Interviewer: What surface does this 80-residue minibinder cover on its target, a DUF7832 domain-containing protein from Paenibacillus?

Target: MFITWLVKNDLISKQSRKEDVSEIELVKKNEMTGAQIYRRNWDGVLSSKELSDEADAFAREYLNIHNDIYTAVDFTNLLAADLPTIYHVEDSIDNYHKIEPIITKRYQDWMSRNKSNS

Starting binder: SLQEAVEDFLFQQAAAGPDPEDLLKFAKKYNLEGAFDKIMDGKEEKVRNNPNLSDEEKAAVLRVFEQHKAVVREGVEAEQ

A model of the two together, with the target as the first chain:
Amino acid sequence: MFITWLVKNDLISKQSRKEDVSEIELVKKNEMTGAQIYRRNWDGVLSSKELSDEADAFAREYLNIHNDIYTAVDFTNLLAADLPTIYHVEDSIDNYHKIEPIITKRYQDWMSRNKSNS
Amino acid sequence: SLQEAVEDFLFQQAAAGPDPEDLLKFAKKYNLEGAFDKIMDGKEEKVRNNPNLSDEEKAAVLRVFEQHKAVVREGVEAEQ
């Protein structure tokens, strides 16, 4: 779901946006998921090459394994509270709509911290 | 290093969405079936010592690590 959010917010790198135009449009139409681009177009690799510089910095802080607030707090509390594990969460548009506002809030807060008065 | 490979893989799983088949394939590819818990125990120590997390946030992150370990453990057992 985080990759779907990146695509819908145009936070994918300029090169990936040019190379994956058709797939990006399908994700924006809810006909494909960001995870499908990751598996099909990026060969199961998510690196700095696929992200804008800001998105890369944000993702490495928010999804950091030792401080993984995205998975452990936001994803768990919004999508997995009534499920046995996070592995039972479906990659659906309904679930995306539940978590997307929180990802956006976290990104806005991150931008405020990293763009202080400069 | 193998620790860095695990960190990078779990970052990607968080971004793409958790998938037990992907985790198990990763664990088999790197021969982690017996070592995954030990590697994760080292990362849990970093979580416990992270000054930027509340006690509740630490507990939440550690619960996720237990779910990752369970997927690998159960996948290995099912194939034996």
């Amino acid at each position: 779901m985080f990759i779907t959010w990146l695509v819908k917010n145009d936070l994918i790198s300029k090169q990936s946006r040019k190379e994956d135009v058709s797939e990006i449009e399908l994700v924006k139409k809810n006909e494909m998921t960001g995870a499908q681009i990751y598996r099909r177009n990026w060969d199961g690799v998510l690196s700095s090459k696929e992200l804008s510089d800001e998105a890369d910095a944000f993702a490495r802080e928010y999804l950091n394994i030792h401080n993984d607030i995205y998975t452990a707090v936001d994803f768990t509390n919004l999508l997995a509270a009534d499920l046995p594990t996070i592995y039972h969460v479906e990659d659906s548009i309904d679930n995306y709509h539940k978590i997307e506002p929180i990802i956006t809030k976290r990104y806005q807060d991150w931008m405020s911290r990293n763009k202080s008065n400069s | 290093s193998l620790q860095e490979a695990v960190e990078d893989f779990l970052f990607q799983q968080a971004a793409a969405g958790p998938d037990p088949e992907d985790l198990l394939k990763f664990a088999k590819k790197y021969n982690l079936e017996g070592a995954f818990d030990k590697i994760m125990d080292g990362k849990e120590e970093k979580v416990r010592n992270n000054p930027n997390l509340s006690d509740e946030e630490k507990a939440a992150v550690l619960r996720v690590f237990e779910q990752h370990k369970a997927v690998v453990r159960e996948g290995v057992e099912a194939e034996q």

Designer: A spread of helices and loops. The binder's first helix lies against the target's Tyr38, Leu46 and Leu63, its third meets the target's His66, and its fourth runs past the target's Ala72 to Tyr87. All structures and binding effects here are computed, and would need experiments to confirm them.

Interviewer: One variant puts threonine in place of the binder's Leu53, leucine in place of Gln67 and serine in place of Val71. The originals touch the target's Asn67, Thr85 and Ile86, and Tyr87, respectively. Is binding strength sacrificed?

Designer: Yes, predicted strength drops. All three still make contact, but leucine cannot reproduce glutamine's hydrogen bond to the target's Ile86 backbone, which may contribute.

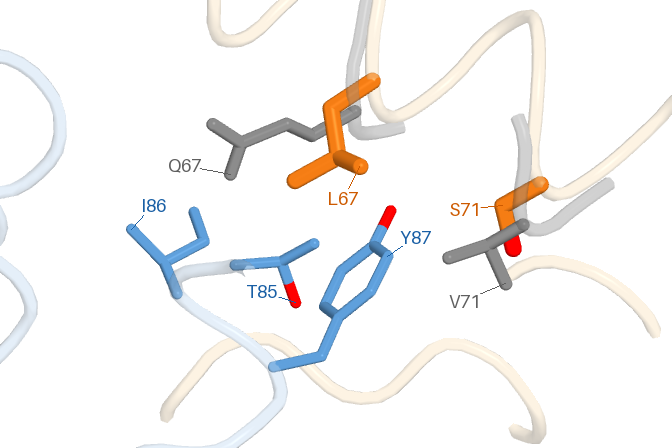
Leucine replaces Gln67 and serine Val71 near Thr85, Ile86 and Tyr87, with old side chains gray, new ones orange and target residues blue. Throughout, dashed lines are the polar contacts of just the one model drawn; only those that persist from model to model count as bonds in the text.

Interviewer: Take isoleucine in place of Ala15, aspartate in place of Glu57 and isoleucine in place of Val61. Ala15 makes backbone hydrogen bonds with the target's Phe2 and Ile3; the others touch its Ile69 and Ala72. Harmful or helpful?

Designer: Harmful, in the model. Ile15 reaches the target's Leu46 and Leu63 but loses those bonds, perhaps because its branched side chain pushes the backbones apart.

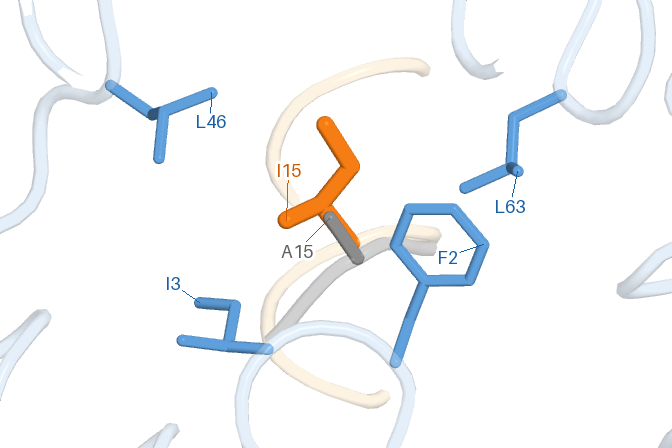
Isoleucine replaces Ala15 near the target's Phe2, Ile3, Leu46 and Leu63.

Interviewer: What is expected from methionine in place of Gln12, threonine in place of Asp19 and glycine in place of Phe65? Gln12 hydrogen-bonds to the target's Tyr38 and Leu46 backbone, Asp19 pairs with its Arg39, and Phe65 rests on its Ile65.

Designer: Probably diminished binding. Both hydrogen bonds, the salt bridge and the ring contact disappear, and any could matter.

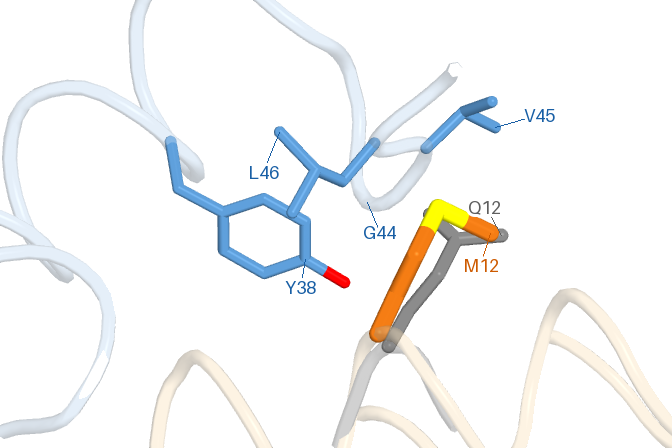
Methionine replaces Gln12 near the target's Tyr38, Val45 and Leu46.

Interviewer: Consider leucine in place of Glu7, histidine in place of Asp19 and proline in place of Val64. These positions meet the target's Ile65 and His66, Arg39, and Thr71 and Ala72. Is this a better binder?

Designer: No, it is predicted to be far worse, with no reliable placement on the target. Proline may disrupt the fourth helix, though two negative charges also go.

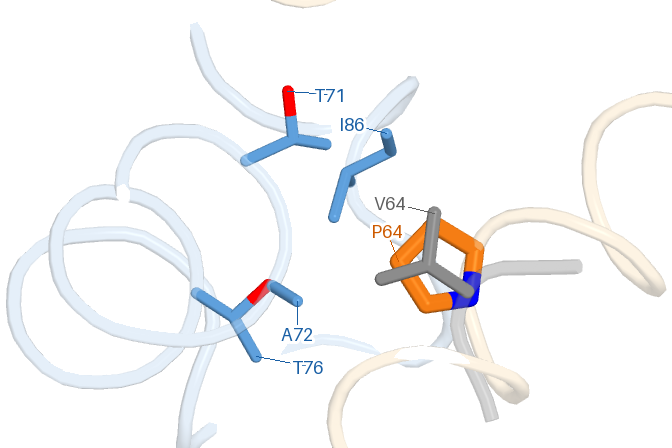
Proline replaces Val64 near the target's Thr71 and Ala72.

Interviewer: Describe predicted affinity with arginine in place of Gln12, valine in place of Pro18 and isoleucine in place of Leu23. Gln12 bonds to the target's Tyr38 and Leu46, Pro18 nestles against its Phe75, Ile86 and Tyr87, and Leu23 grazes Tyr87.

Designer: Predicted affinity falls. Arg12 keeps the Tyr38 bond but trades Leu46 for the target's Gly44. Val18 largely leaves proline's hydrophobic niche, which Ile23's firmer contact with Tyr87 may not offset.

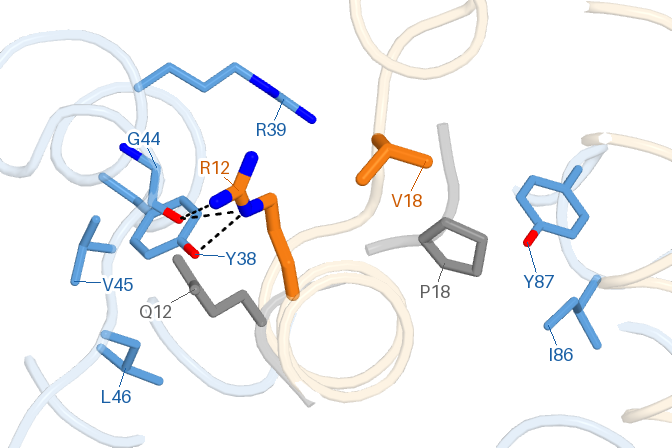
Arginine replaces Gln12 and valine Pro18, with the target's Tyr38, Gly44, Leu46 and Tyr87.

Interviewer: Does binding gain from tyrosine in place of Ala15, methionine in place of Phe65 and tyrosine in place of His68? Ala15 lies against the target's Phe2 and Ile3, Phe65 touches its Ile65, and His68 hydrogen-bonds to its Tyr87.

Designer: No, the prediction is a loss. Tyr15 reaches into the target's hydrophobic patch around Leu46, Ala59 and Leu63, apparently displacing the binder's Phe11. Position 15's backbone bonds, the Ile65 contact and histidine's bond vanish too.

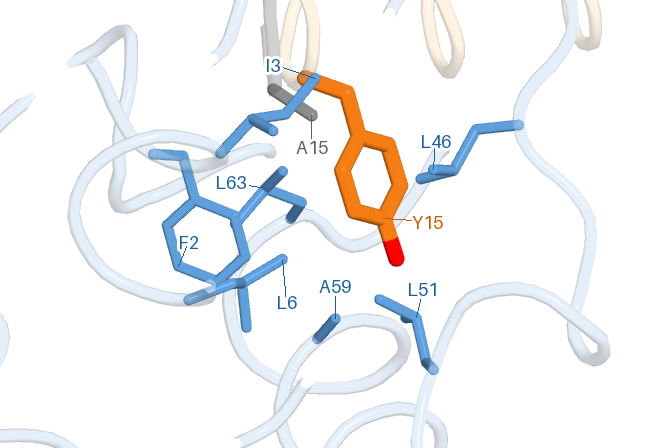
Tyrosine replaces Ala15 among the target's Phe2, Ile3, Leu46, Ala59 and Leu63.

Interviewer: Is strength sacrificed with threonine in place of Phe11, leucine in place of Asp22 and leucine in place of Gln67? Phe11 sits among the target's Leu46, Ala59, Arg60 and Leu63, Asp22 pairs with its Arg39, and Gln67 bonds to its Ile86.

Designer: Yes, according to the prediction. Threonine seems too small to fill the ring's space, and the leucines give up a salt bridge and a hydrogen bond.

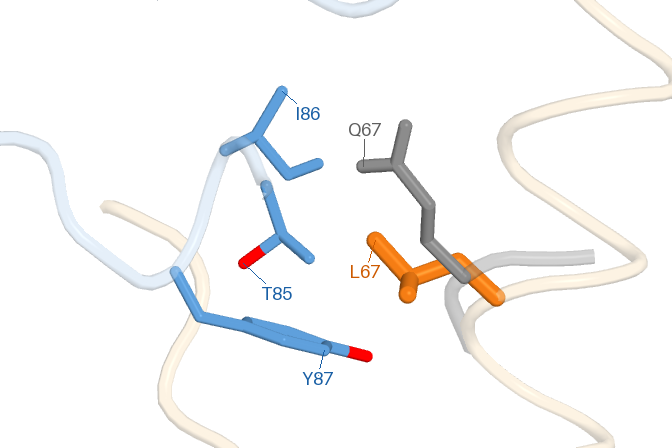
Leucine replaces Gln67 near the target's Thr85, Ile86 and Tyr87.

Interviewer: How about tryptophan in place of Leu23, methionine in place of Phe65 and tyrosine in place of Gln67? The originals skim the target's Tyr87, touch its Ile65 and bond to its Ile86. Helpful or harmful?

Designer: Very harmful, as modelled. Trp23 gains a hydrogen bond to Tyr87, but the Ile65 contact and Ile86 bond go. Those losses also occur in milder setbacks, so the size of this drop is unexplained.

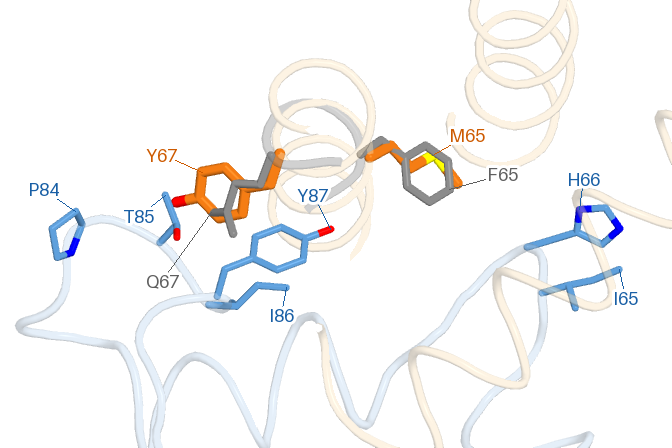
Tyrosine replaces Gln67 and methionine Phe65, near the target's Ile65, His66, Thr85 and Ile86.

Interviewer: What is expected from phenylalanine in place of Lys43, which touches the target's His66 from the third helix?

Designer: Probably improved binding, and this becomes the working design. The ring covers both Ile65 and His66, plausibly a better nonpolar partner than a flexible, charged lysine. The binder's Glu7 and Asn50 also gain hydrogen bonds to the target's His66 and Asn67, respectively.

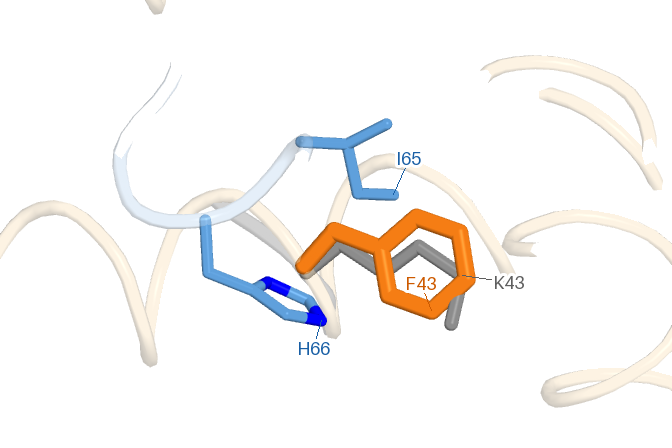
Phenylalanine replaces Lys43 beside the target's Ile65 and His66.

Interviewer: Do leucine in place of Asp19, isoleucine in place of Val47 and tryptophan in place of His68 make a better binder? The originals meet the target's Arg39, His66 and Tyr87.

Designer: No, a worse one is predicted. Ile47 keeps its contact, but Leu19 cannot form a salt bridge, and Trp68 leaves Tyr87 for the target's Ile65. Extra hydrophobic bulk seems a poor exchange for those polar links.

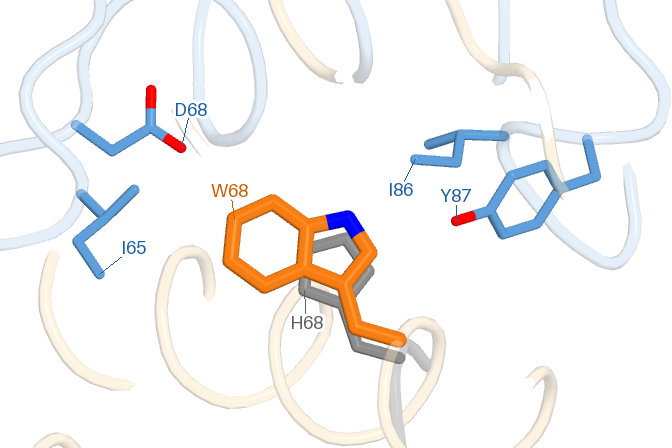
Tryptophan replaces His68 near the target's Ile65 and Tyr87.

Interviewer: How does affinity respond to tryptophan in place of Gly17, a loop residue that just brushes the target's Met1 and Arg39?

Designer: Predicted affinity holds steady, so glycine stays. Tryptophan spreads over the target's Met1, Phe75, Val89, Glu90 and Asp91, but first-helix losses, including Asp8's salt bridge to the target's Arg60, may cancel the benefit.

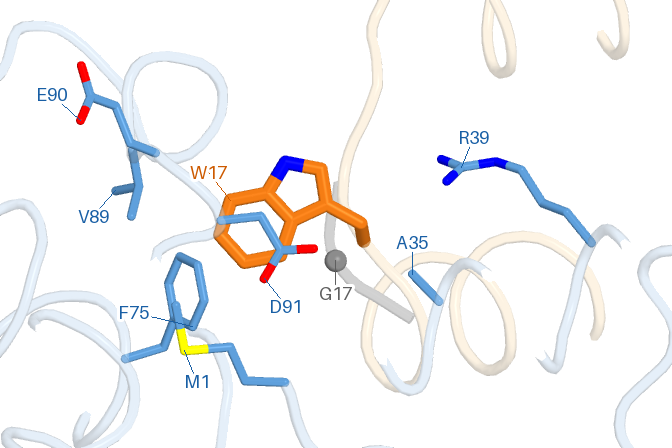
Tryptophan replaces Gly17 near the target's Met1, Phe75, Val89, Glu90 and Asp91.

Interviewer: Take asparagine in place of Gln12, arginine in place of Glu57 and isoleucine in place of Val61. Gln12 bonds to the target's Tyr38 and Leu46, Glu57 touches its Ile69, and Val61 its Asp68 and Ala72. Is binding gained?

Designer: Yes, a gain is predicted, and all three join the working design. Asn12 keeps the Leu46 backbone bond but not the Tyr38 one. Arg57 hydrogen-bonds to the target's Asn67, which Ile61 also touches. A firmer hold on that loop may help, but no change is isolated.

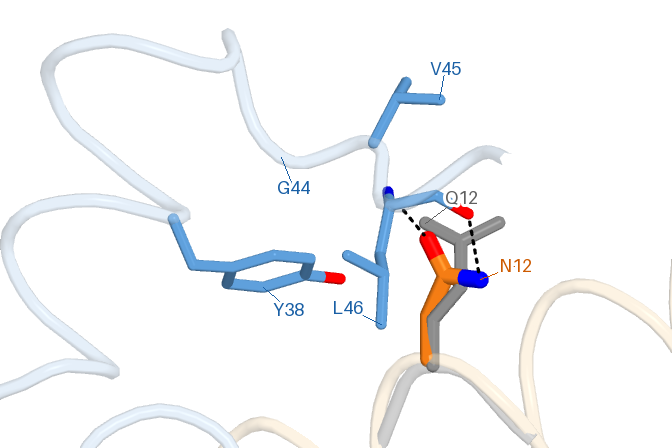
Asparagine replaces Gln12 near the target's Tyr38 and Leu46.

Interviewer: Does histidine in place of Asn12, which lies against the target's Tyr38 and bonds to its Leu46 backbone, sacrifice strength?

Designer: Yes, computed strength declines. Histidine keeps the same contacts, so they don't explain why.

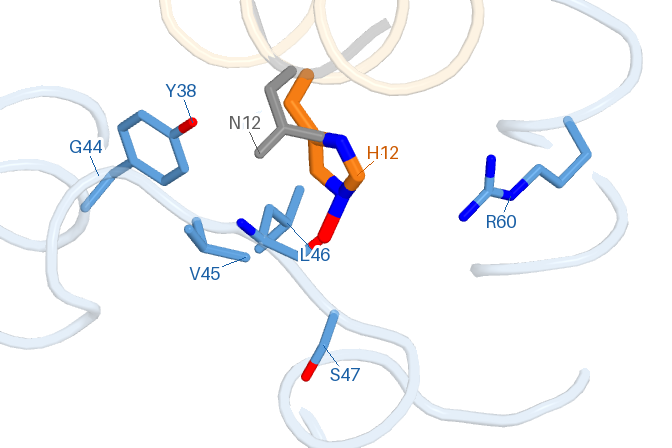
Histidine replaces Asn12 near the target's Tyr38 and Leu46.

Interviewer: Is it harmful or helpful to have isoleucine in place of Pro20, serine in place of Asn50 and tryptophan in place of Ala60? Pro20 touches the target's Tyr87, Asn50 now only grazes its His66, and Ala60 meets its Ala72.

Designer: Neither; the prediction is roughly neutral, and none is kept. Ile20 stays on Tyr87, Ser50 loses touch, and Trp60 extends to the target's Thr76. Small gains and losses may balance.

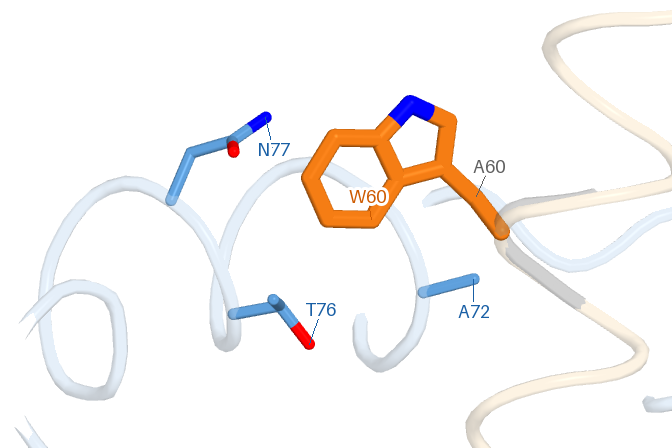
Tryptophan replaces Ala60 near the target's Ala72 and Thr76.

Interviewer: What is expected from lysine in place of Pro20, against the target's Tyr87?

Designer: Probably unchanged binding, so proline stays. Lysine also lies on that ring, suggesting various side chains can supply this contact.

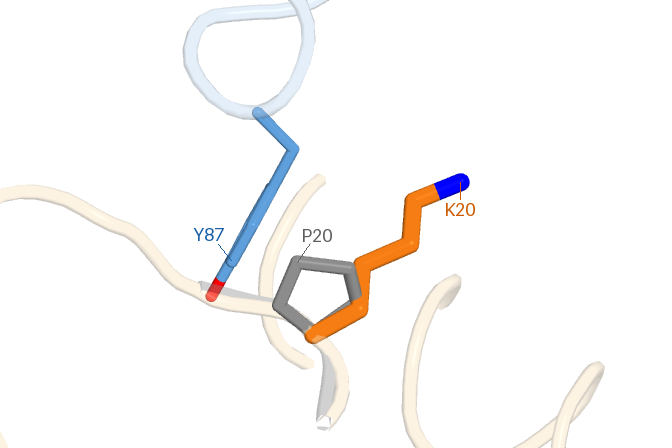
Lysine replaces Pro20 beside the target's Tyr87.

Interviewer: Do isoleucine in place of Phe9, serine in place of Phe26 and glutamate in place of Lys46 make a better binder? Neither phenylalanine has a lasting target contact, and Lys46 only brushes the target's His66.

Designer: Yes, by prediction, and the working design takes all three. None adds a direct contact, though the binder's Asn12 gains a hydrogen bond to the target's Tyr38. The effect may be indirect, through the binder's shape or charge.

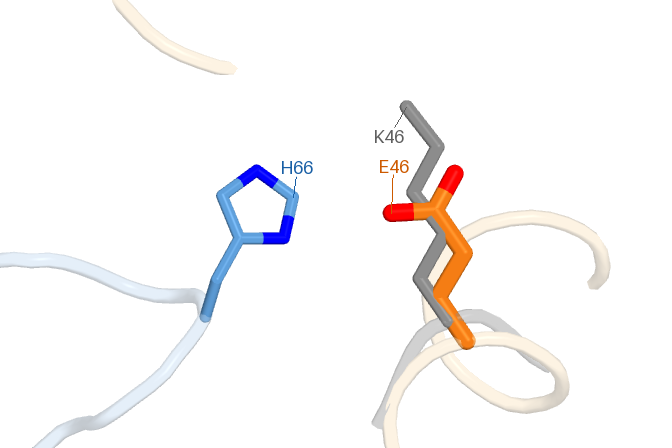
Glutamate replaces Lys46 near the target's His66.

Interviewer: Which design is best overall?

Designer: That one, predicted to bind far better than the start, with a confidently modelled interface. It carries Ile9, Asn12, Ser26, Phe43, Glu46, Arg57 and Ile61.

Final binder: SLQEAVEDILFNQAAAGPDPEDLLKSAKKYNLEGAFDKIMDGFEEEVRNNPNLSDERKAAILRVFEQHKAVVREGVEAEQ

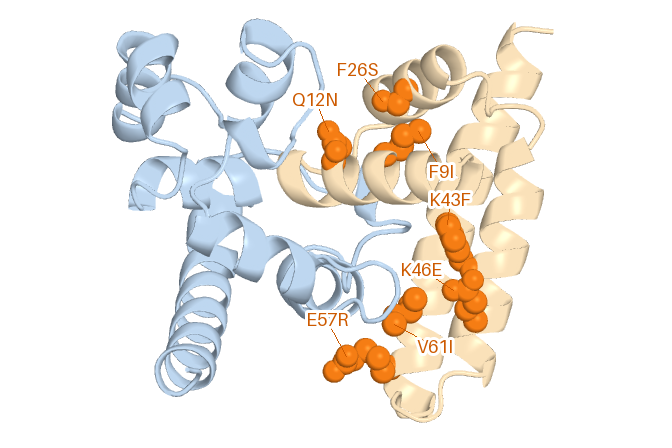
The final complex, with the target pale blue, the binder pale orange and side chains that differ from the start as orange spheres.

Interviewer: What does this target want from a binder?

Designer: The predictions favor an aromatic ring at binder position 43, over the target's Ile65 and His66, the clearest single gain. Evidence from grouped changes also favors keeping Phe11 and Phe65 on their hydrophobic patches, a small residue at 15, and Pro18 in its niche.

Among polar contacts, they favor asparagine over histidine at 12, aspartates at 19 and 22 facing the target's Arg39, Arg57 reaching its Asn67, and Gln67 and His68 bonding to its Ile86 and Tyr87. Position 20 looks tolerant. They argue against proline within the fourth helix, trading polar links for hydrophobic bulk, and assuming that a larger side chain helps just because it touches more of the target.